The target was an EfeO-type cupredoxin-like domain-containing protein from Pseudomonadota: MFKTLAPCVMLVLLAACGKQGAAPAAVATAPAIPVVNVGVNDEACEPMQLTVKRGKTQFLIKNNSARAVEWEILKGVYVVEERENIAPGFSQKLTAKLEPGKYEMTCGLLSNPHGVLIVE

The starting design was a helical minibinder of 71 residues: QQRQQQLRFMEDQMLLQLQRAKFRALRKLKDAAEAAGASAEELKEGEDRILQAFARMEQAIKQMFAQLMAQ

Predicted starting complex, target first:
């Protein structure tokens, strides 16, 4: 088929630009999963150390760098959870259930220093 | 200017793929070690070998692109 760079009907994606009311009203029966913001800049994690409670946490991962990046939670040298290919300026969500312990976060490519993620 | 931007993009893509390959290799090592009943010391030795190999490959990629950008 044809490989065109033409941004044909991709304009439909712009429909998500509206702001939703931050209406509350909520889920009354269960506690909300904690939400934590994490940034990736060109050099490091923002913040470089993060503490969360055991159990489920939703990470909102914002790529503030000029590169496409990956974000991983590591235990030792092994990936526990990840989001791949976060485009510059974009965010992704990751809900992870974590046991207590000391983890690392990879924020960006290879040589960027790892952040510390402490689960209590 | 445009050439340097293209070279930086190519370098970033190679490093990204290298990072993915490293984590795949580590996962395969762990799975094989568990299946074989390897000791913690044997697993750590394998991990260190993999990490060293990928660190050398990363440096080789970075050096290659540094030379290309200097031309």
């Amino acid at each position: 088929m044809f490989k065109t760079l033409a941004p044909c009907v991709m304009l439909v994606l712009l429909a998500a630009c509206g702001k939703q009311g931050a209406a509350p009203a909520a889920v009354a029966t269960a506690p909300a999963i904690p939400v934590v913001n994490v940034g990736v800049n060109d050099e490091a994690c923002e913040p470089m150390q993060l503490t969360v409670k055991r159990g489920k946490t939703q990470f909102l991962i914002k790529n503030n760098s000029a590169r496409a990046v990956e974000w991983e939670i590591l235990k030792g040298v092994y990936v526990v959870e990840e989001r791949e290919n976060i485009a510059p300026g974009f965010s992704q969500k990751l809900t992870a259930k974590l046991e207590p312990g000391k983890y690392e976060m990879t924020c960006g490519l290879l040589s960027n220093p790892h952040g510390v993620l402490i689960v209590e | 200017q445009q050439r340097q931007q293209q070279l930086r993009f190519m370098e970033d893509q190679m490093l990204l793929q290298l990072q993915r390959a490293k984590f795949r290799a580590l996962r395969k090592l762990k799975d094989a070690a568990e299946a074989a009943g390897a000791s913690a010391e044997e697993l750590k030795e394998g991990e260190d070998r993999i990490l060293q190999a990928f660190a050398r490959m990363e440096q080789a990629i970075k050096q290659m692109f540094a030379q290309l950008m200097a031309q």

The site spanned strands and loops of the target. The strands presented acidic side chains (Glu70, Glu72, Glu82 and Glu84) and led into a largely nonpolar patch of Val77, Tyr78 and Val79. Loops supplied Arg67 and the stretch from Gly108 to Ser111. The binder met this surface with two helices. All structures and changes in binding described here were computed, and none was measured. Each variant carried one mutation and was compared with the current lead, initially the starting design.

## Variant 1: K30Q

Lys30, on the binder's first helix, lay against the target's Tyr78. Replacing it with glutamine gave a large predicted loss. The variant could not be placed reliably on the target, but the result suggested that lysine's long chain or positive charge suited the aromatic ring.

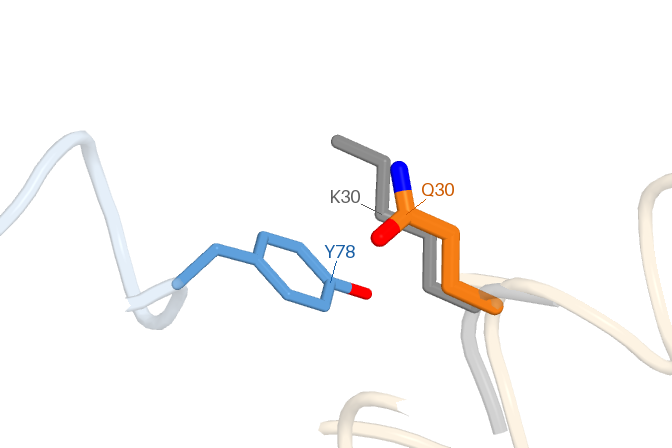
K30Q beside Tyr78, with the old side chain in gray, the new one in orange and the target in blue. Throughout, dashed lines are the polar contacts of just the one model drawn; a bond that most other predictions lack is treated as absent in the text.

## Variant 2: R20H

Histidine replaced Arg20, a first-helix residue that rested on the target's Glu70 and formed a salt bridge with it. The variant was predicted to bind more weakly. Its contacts were uncertain, though a shorter, mostly neutral side chain probably could not sustain the ion pair.

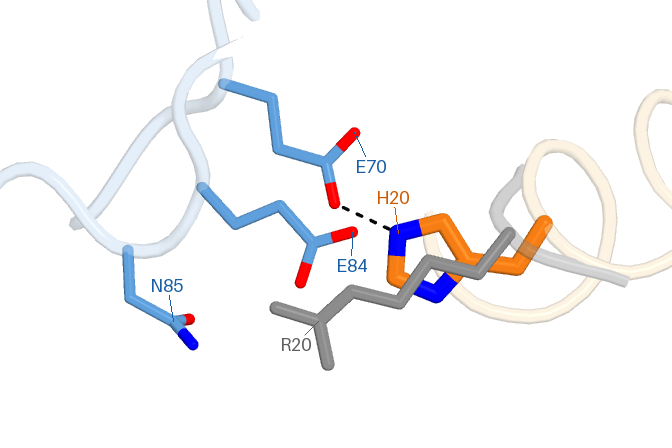
R20H with the target's Glu70, Glu84 and Asn85.

## Variant 3: R20M

The same arginine, partner of the target's Glu70, became methionine. The calculation strongly disfavored this mutation and settled on no dependable arrangement. Since methionine is long and flexible but uncharged, both substitutions pointed to a need for positive charge near the acidic strands.

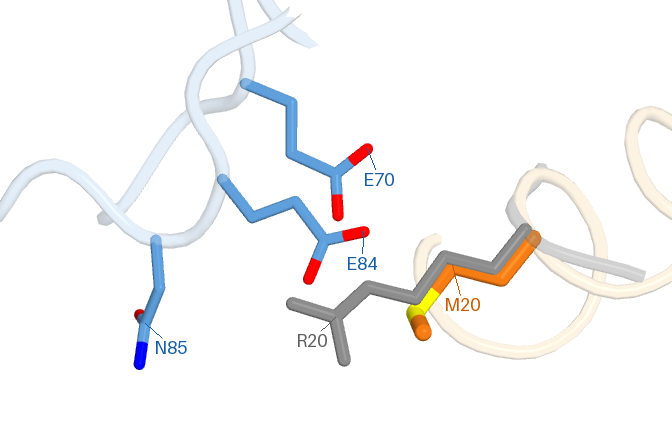
R20M overlaid on the lead's pose, near the target's Glu70, Glu84 and Asn85.

## Variant 4: R8V

Arg8, early in the first helix, sat close to the like charge of the target's Arg67. With valine there, the design was expected to be a weaker binder, and its placement was unclear. The contacts did not explain this, although valine's low helix propensity may have outweighed any relief from repulsion.

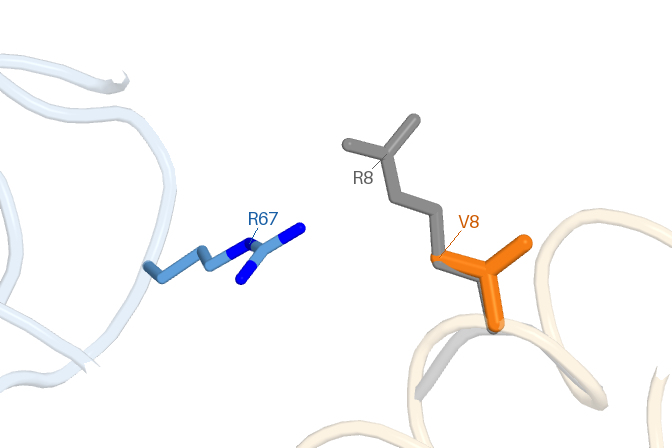
R8V overlaid on the lead's pose, near the target's Arg67.

## Variant 5: E47F

On the second helix, Glu47 touched the target's Val77 and Tyr78 and hydrogen-bonded to the tyrosine. Mutation to phenylalanine brought a large predicted loss, with no trustworthy model of the complex. The ring could not reproduce the carboxylate's hydrogen bond and may also have crowded the patch.

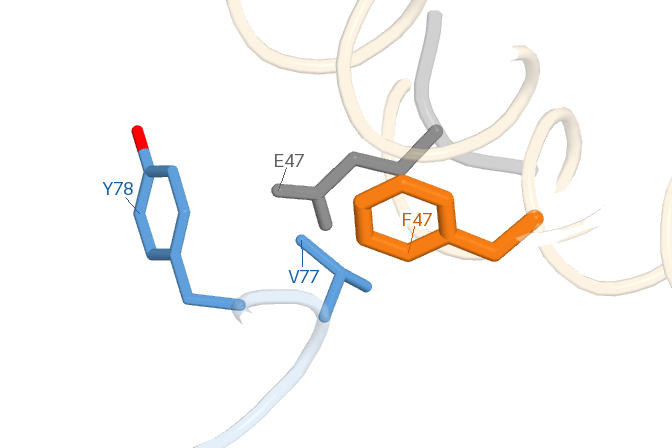
E47F with the target's Val77 and Tyr78.

## Variant 6: L15F

Leu15 of the first helix, in contact with the target's Leu110, was enlarged to phenylalanine. The variant was predicted to bind much more weakly. No new contacts could be assigned, but a rigid ring was plausibly too bulky beside this loop.

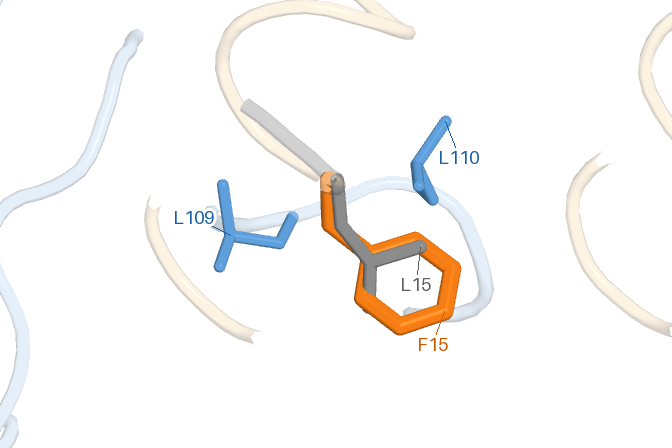
L15F overlaid on the lead's pose, near the target's Leu109 and Leu110.

## Variant 7: D12W

Tryptophan took the place of Asp12, which extended from the first helix to form a salt bridge with the target's Arg67. The predicted loss was large, and the binding geometry was unresolved. Removal of the charge and addition of bulk could each have contributed.

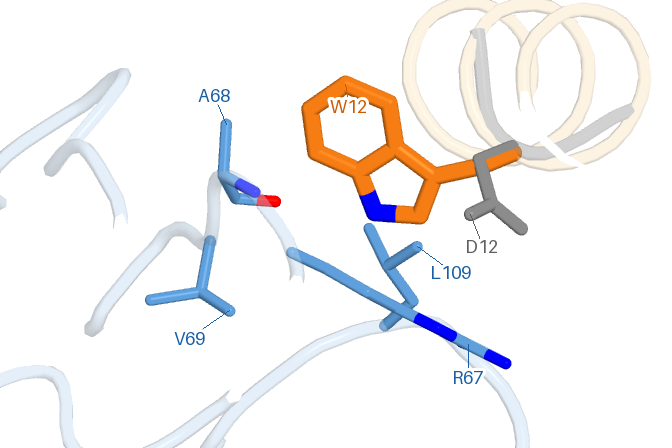
D12W overlaid on the lead's pose, near the target's Arg67, Ala68, Val69 and Leu109.

## Variant 8: L26V

Leu26 on the first helix nestled against the target's Val77 and Tyr78. Shortening it to valine was strongly disfavored by the calculation. Although no reliable complex emerged, valine probably lacked the reach and shape to cover the patch.

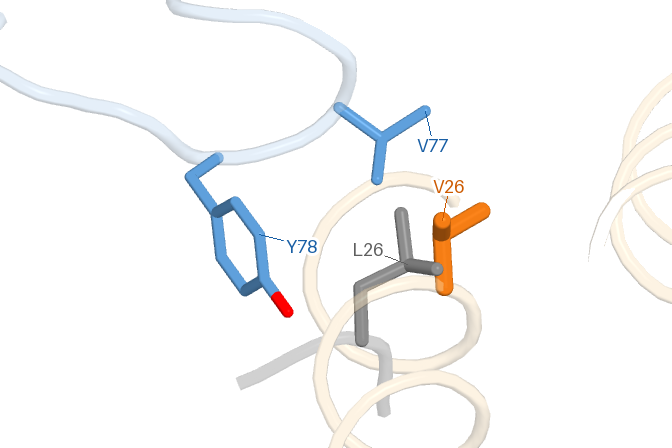
L26V with the target's Val77 and Tyr78.

## Variant 9: K30D

Lys30, the neighbor of the target's Tyr78, was changed to aspartate. This variant was expected to be a much weaker binder and had no well-defined position on the target. As with glutamine, the likely cost was losing a long, cationic side chain beside the ring.

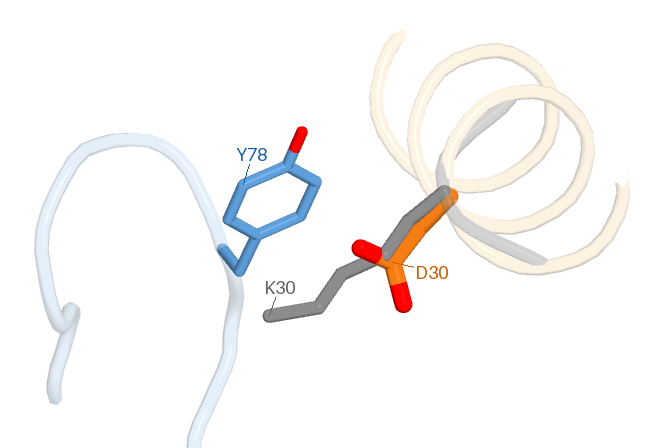
K30D overlaid on the lead's pose, near the target's Tyr78.

## Variant 10: F23M

Phe23, in the first helix, made nonpolar contact with the target's Leu74 and Val79. Methionine in its place produced a large predicted loss and left the interface uncertain. Hydrophobic character alone was apparently not enough at this position.

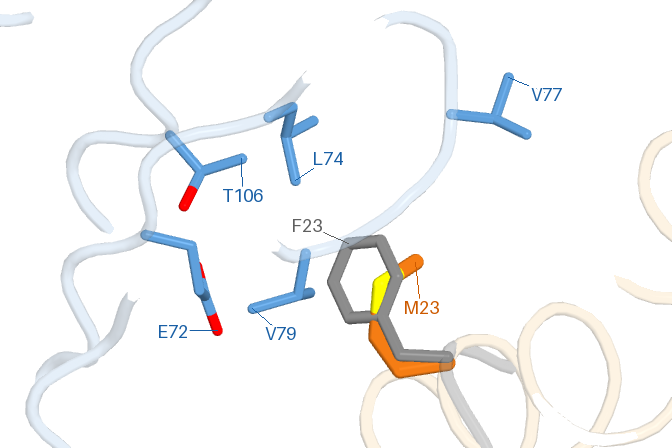
F23M overlaid on the lead's pose, near the target's Glu72, Leu74, Val77 and Val79.

## Variant 11: D12E

Asp12, paired with the target's Arg67, was lengthened by one methylene to glutamate. The variant was predicted to bind far more weakly and could not be positioned with confidence. Because the charge was preserved, this result and D12W together suggested that aspartate's compact geometry mattered.

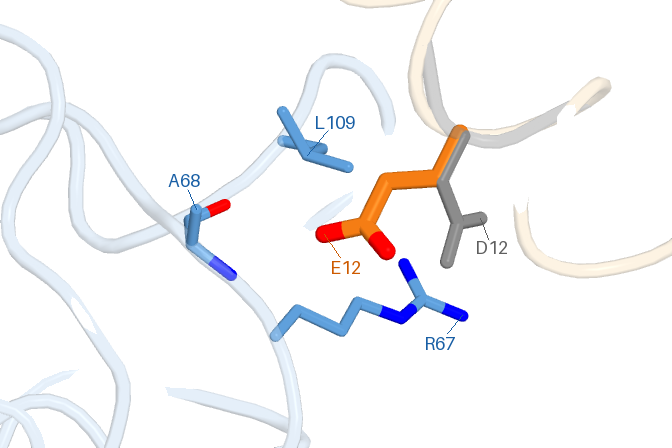
D12E overlaid on the lead's pose, near the target's Arg67, Ala68 and Leu109.

## Variant 12: F23N

Asparagine replaced Phe23, whose ring lay against the target's Leu74 and Val79. The result was a large predicted gain, and this variant became the current lead.

Asn23 still touched Val79 and now hydrogen-bonded to the target's Glu72. Elsewhere, the binder's Asp12 gained a hydrogen bond to the backbone of the target's Ala68, while its Leu16 and Lys22 met the target's Asn85 and Leu110, respectively. The binder's Arg20 no longer rested on Glu70. The likely reason for the gain was that a small amide could satisfy a nearby carboxylate, which neither phenylalanine nor methionine could do, and perhaps let the helix settle differently.

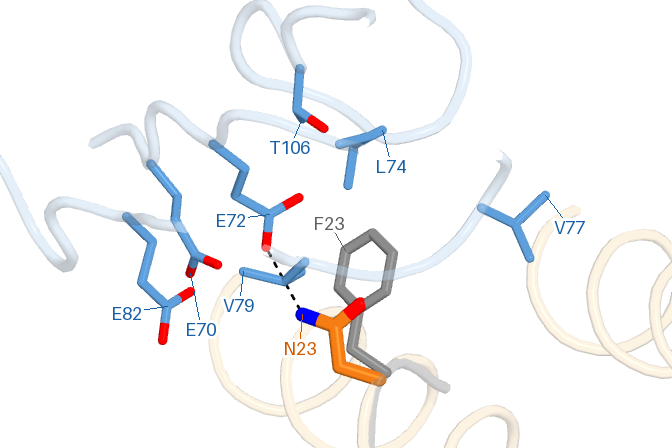
F23N with the target's Glu72, Leu74, Val79 and neighboring residues.

## Variant 13: L26W

In the current lead, now carrying F23N, tryptophan replaced Leu26 over the target's Val77 and Tyr78. The calculation strongly disfavored the change. Trp26 reached only Val77. The binder's Glu47 lost both its contact and its hydrogen bond with Tyr78, and its Glu58 no longer lay against the target's Ser111. Taken with L26V, this implied a close fit for leucine, with extra bulk disturbing other interactions.

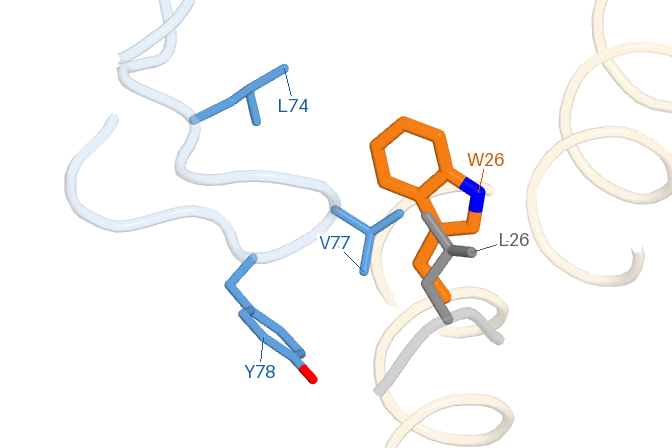
L26W with the target's Leu74, Val77 and Tyr78.

## Variant 14: D12R

Asp12 now touched the target's Arg67 and Ala68, forming a salt bridge with the first and a hydrogen bond to the backbone of the second. With arginine substituted, the design was expected to be a far weaker binder, and no credible pose was found. Repulsion from Arg67 was likely, though all three replacements also exceeded aspartate in size.

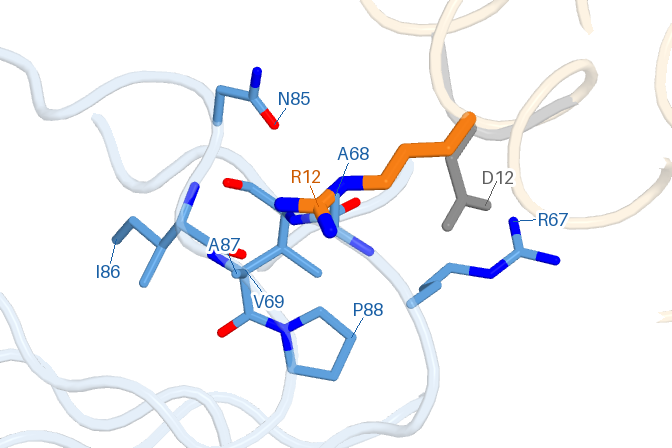
D12R overlaid on the lead's pose, near target residues including Arg67, Ala68, Val69 and Asn85.

## Variant 15: K62V

Lys62 of the second helix, which in the current lead only grazed the target's Leu109 and Ser111, became valine. The variant was predicted to bind more tightly and became the current lead, carrying F23N and K62V.

Val62 made no persistent contact with the target. The binder's Lys22 gained a salt bridge to the target's Glu72, while its Leu18 and Glu58 ceased to pack against the target's Leu110 and Ser111, respectively. The benefit was therefore probably indirect, perhaps a small shift in how the helices sat.

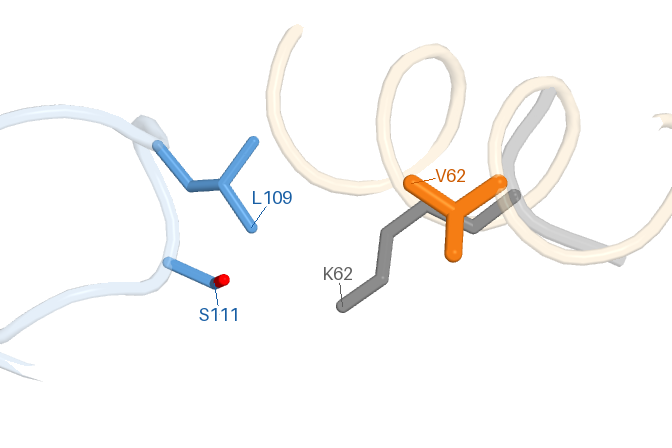
K62V with the target's Leu109 and Ser111.

## Variant 16: L15I

Leu15, by now only brushing the target's Arg67 and Leu109, was exchanged for isoleucine. Predicted binding was essentially unchanged, and the current lead was retained. Ile15 settled against Leu109 without evident benefit. The position seemed to accept an aliphatic residue of equal size, whereas phenylalanine had been disfavored in the starting design.

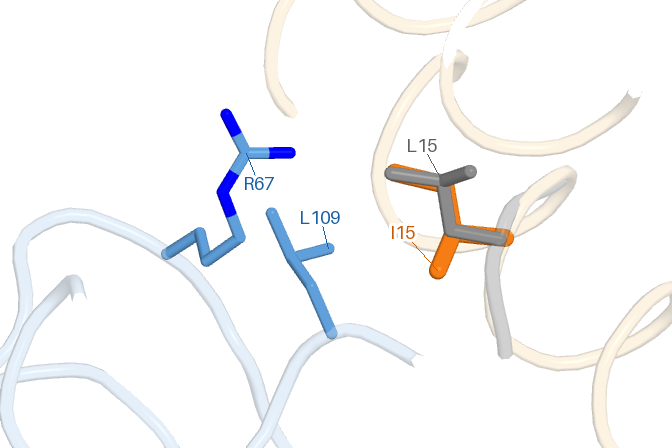
L15I with the target's Arg67 and Leu109.

## The final design and its site

The best design overall combined F23N and K62V: QQRQQQLRFMEDQMLLQLQRAKNRALRKLKDAAEAAGASAEELKEGEDRILQAFARMEQAIVQMFAQLMAQ

It was predicted to bind much more tightly than the starting design, and its interface was modelled with confidence.

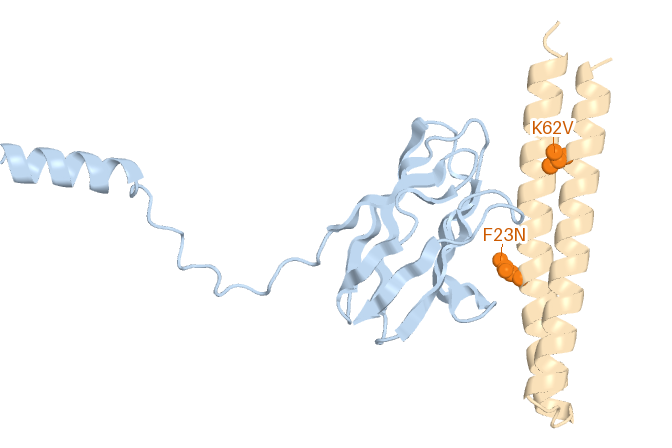
The final complex, with the target in pale blue, the binder in pale orange and the side chains changed by F23N and K62V as orange spheres.

Along the target's acidic strands, the predictions favored hydrogen-bond donors and positive charges from the binder: Asn23 and Lys22 for Glu72, and Arg20, which finally paired with Glu84. At the target's Arg67 loop they favored a short aspartate at binder position 12, bonded to the Ala68 backbone, with the binder's Glu11 supplying the final salt bridge to Arg67.

The target's Val77 and Tyr78 were best served by leucine at binder position 26, lysine at 30 and a hydrogen-bonding glutamate at 47. The binder's Leu16 and Leu51 added nonpolar contact, and its Gln19 and Glu58 hydrogen-bonded to the backbone of the target's Gly108 to Ser111 loop, although these positions were never varied. At peripheral binder position 62, valine was preferred to lysine.

The calculation disfavored aromatic bulk at binder positions 12, 15, 26 and 47, loss of the basic residues at 8, 20 and 30, and even the conservative mutations D12E and L26V. It favored side chains closely matched in length to their place on the target and, at position 23, a small polar amide over a larger hydrophobic group.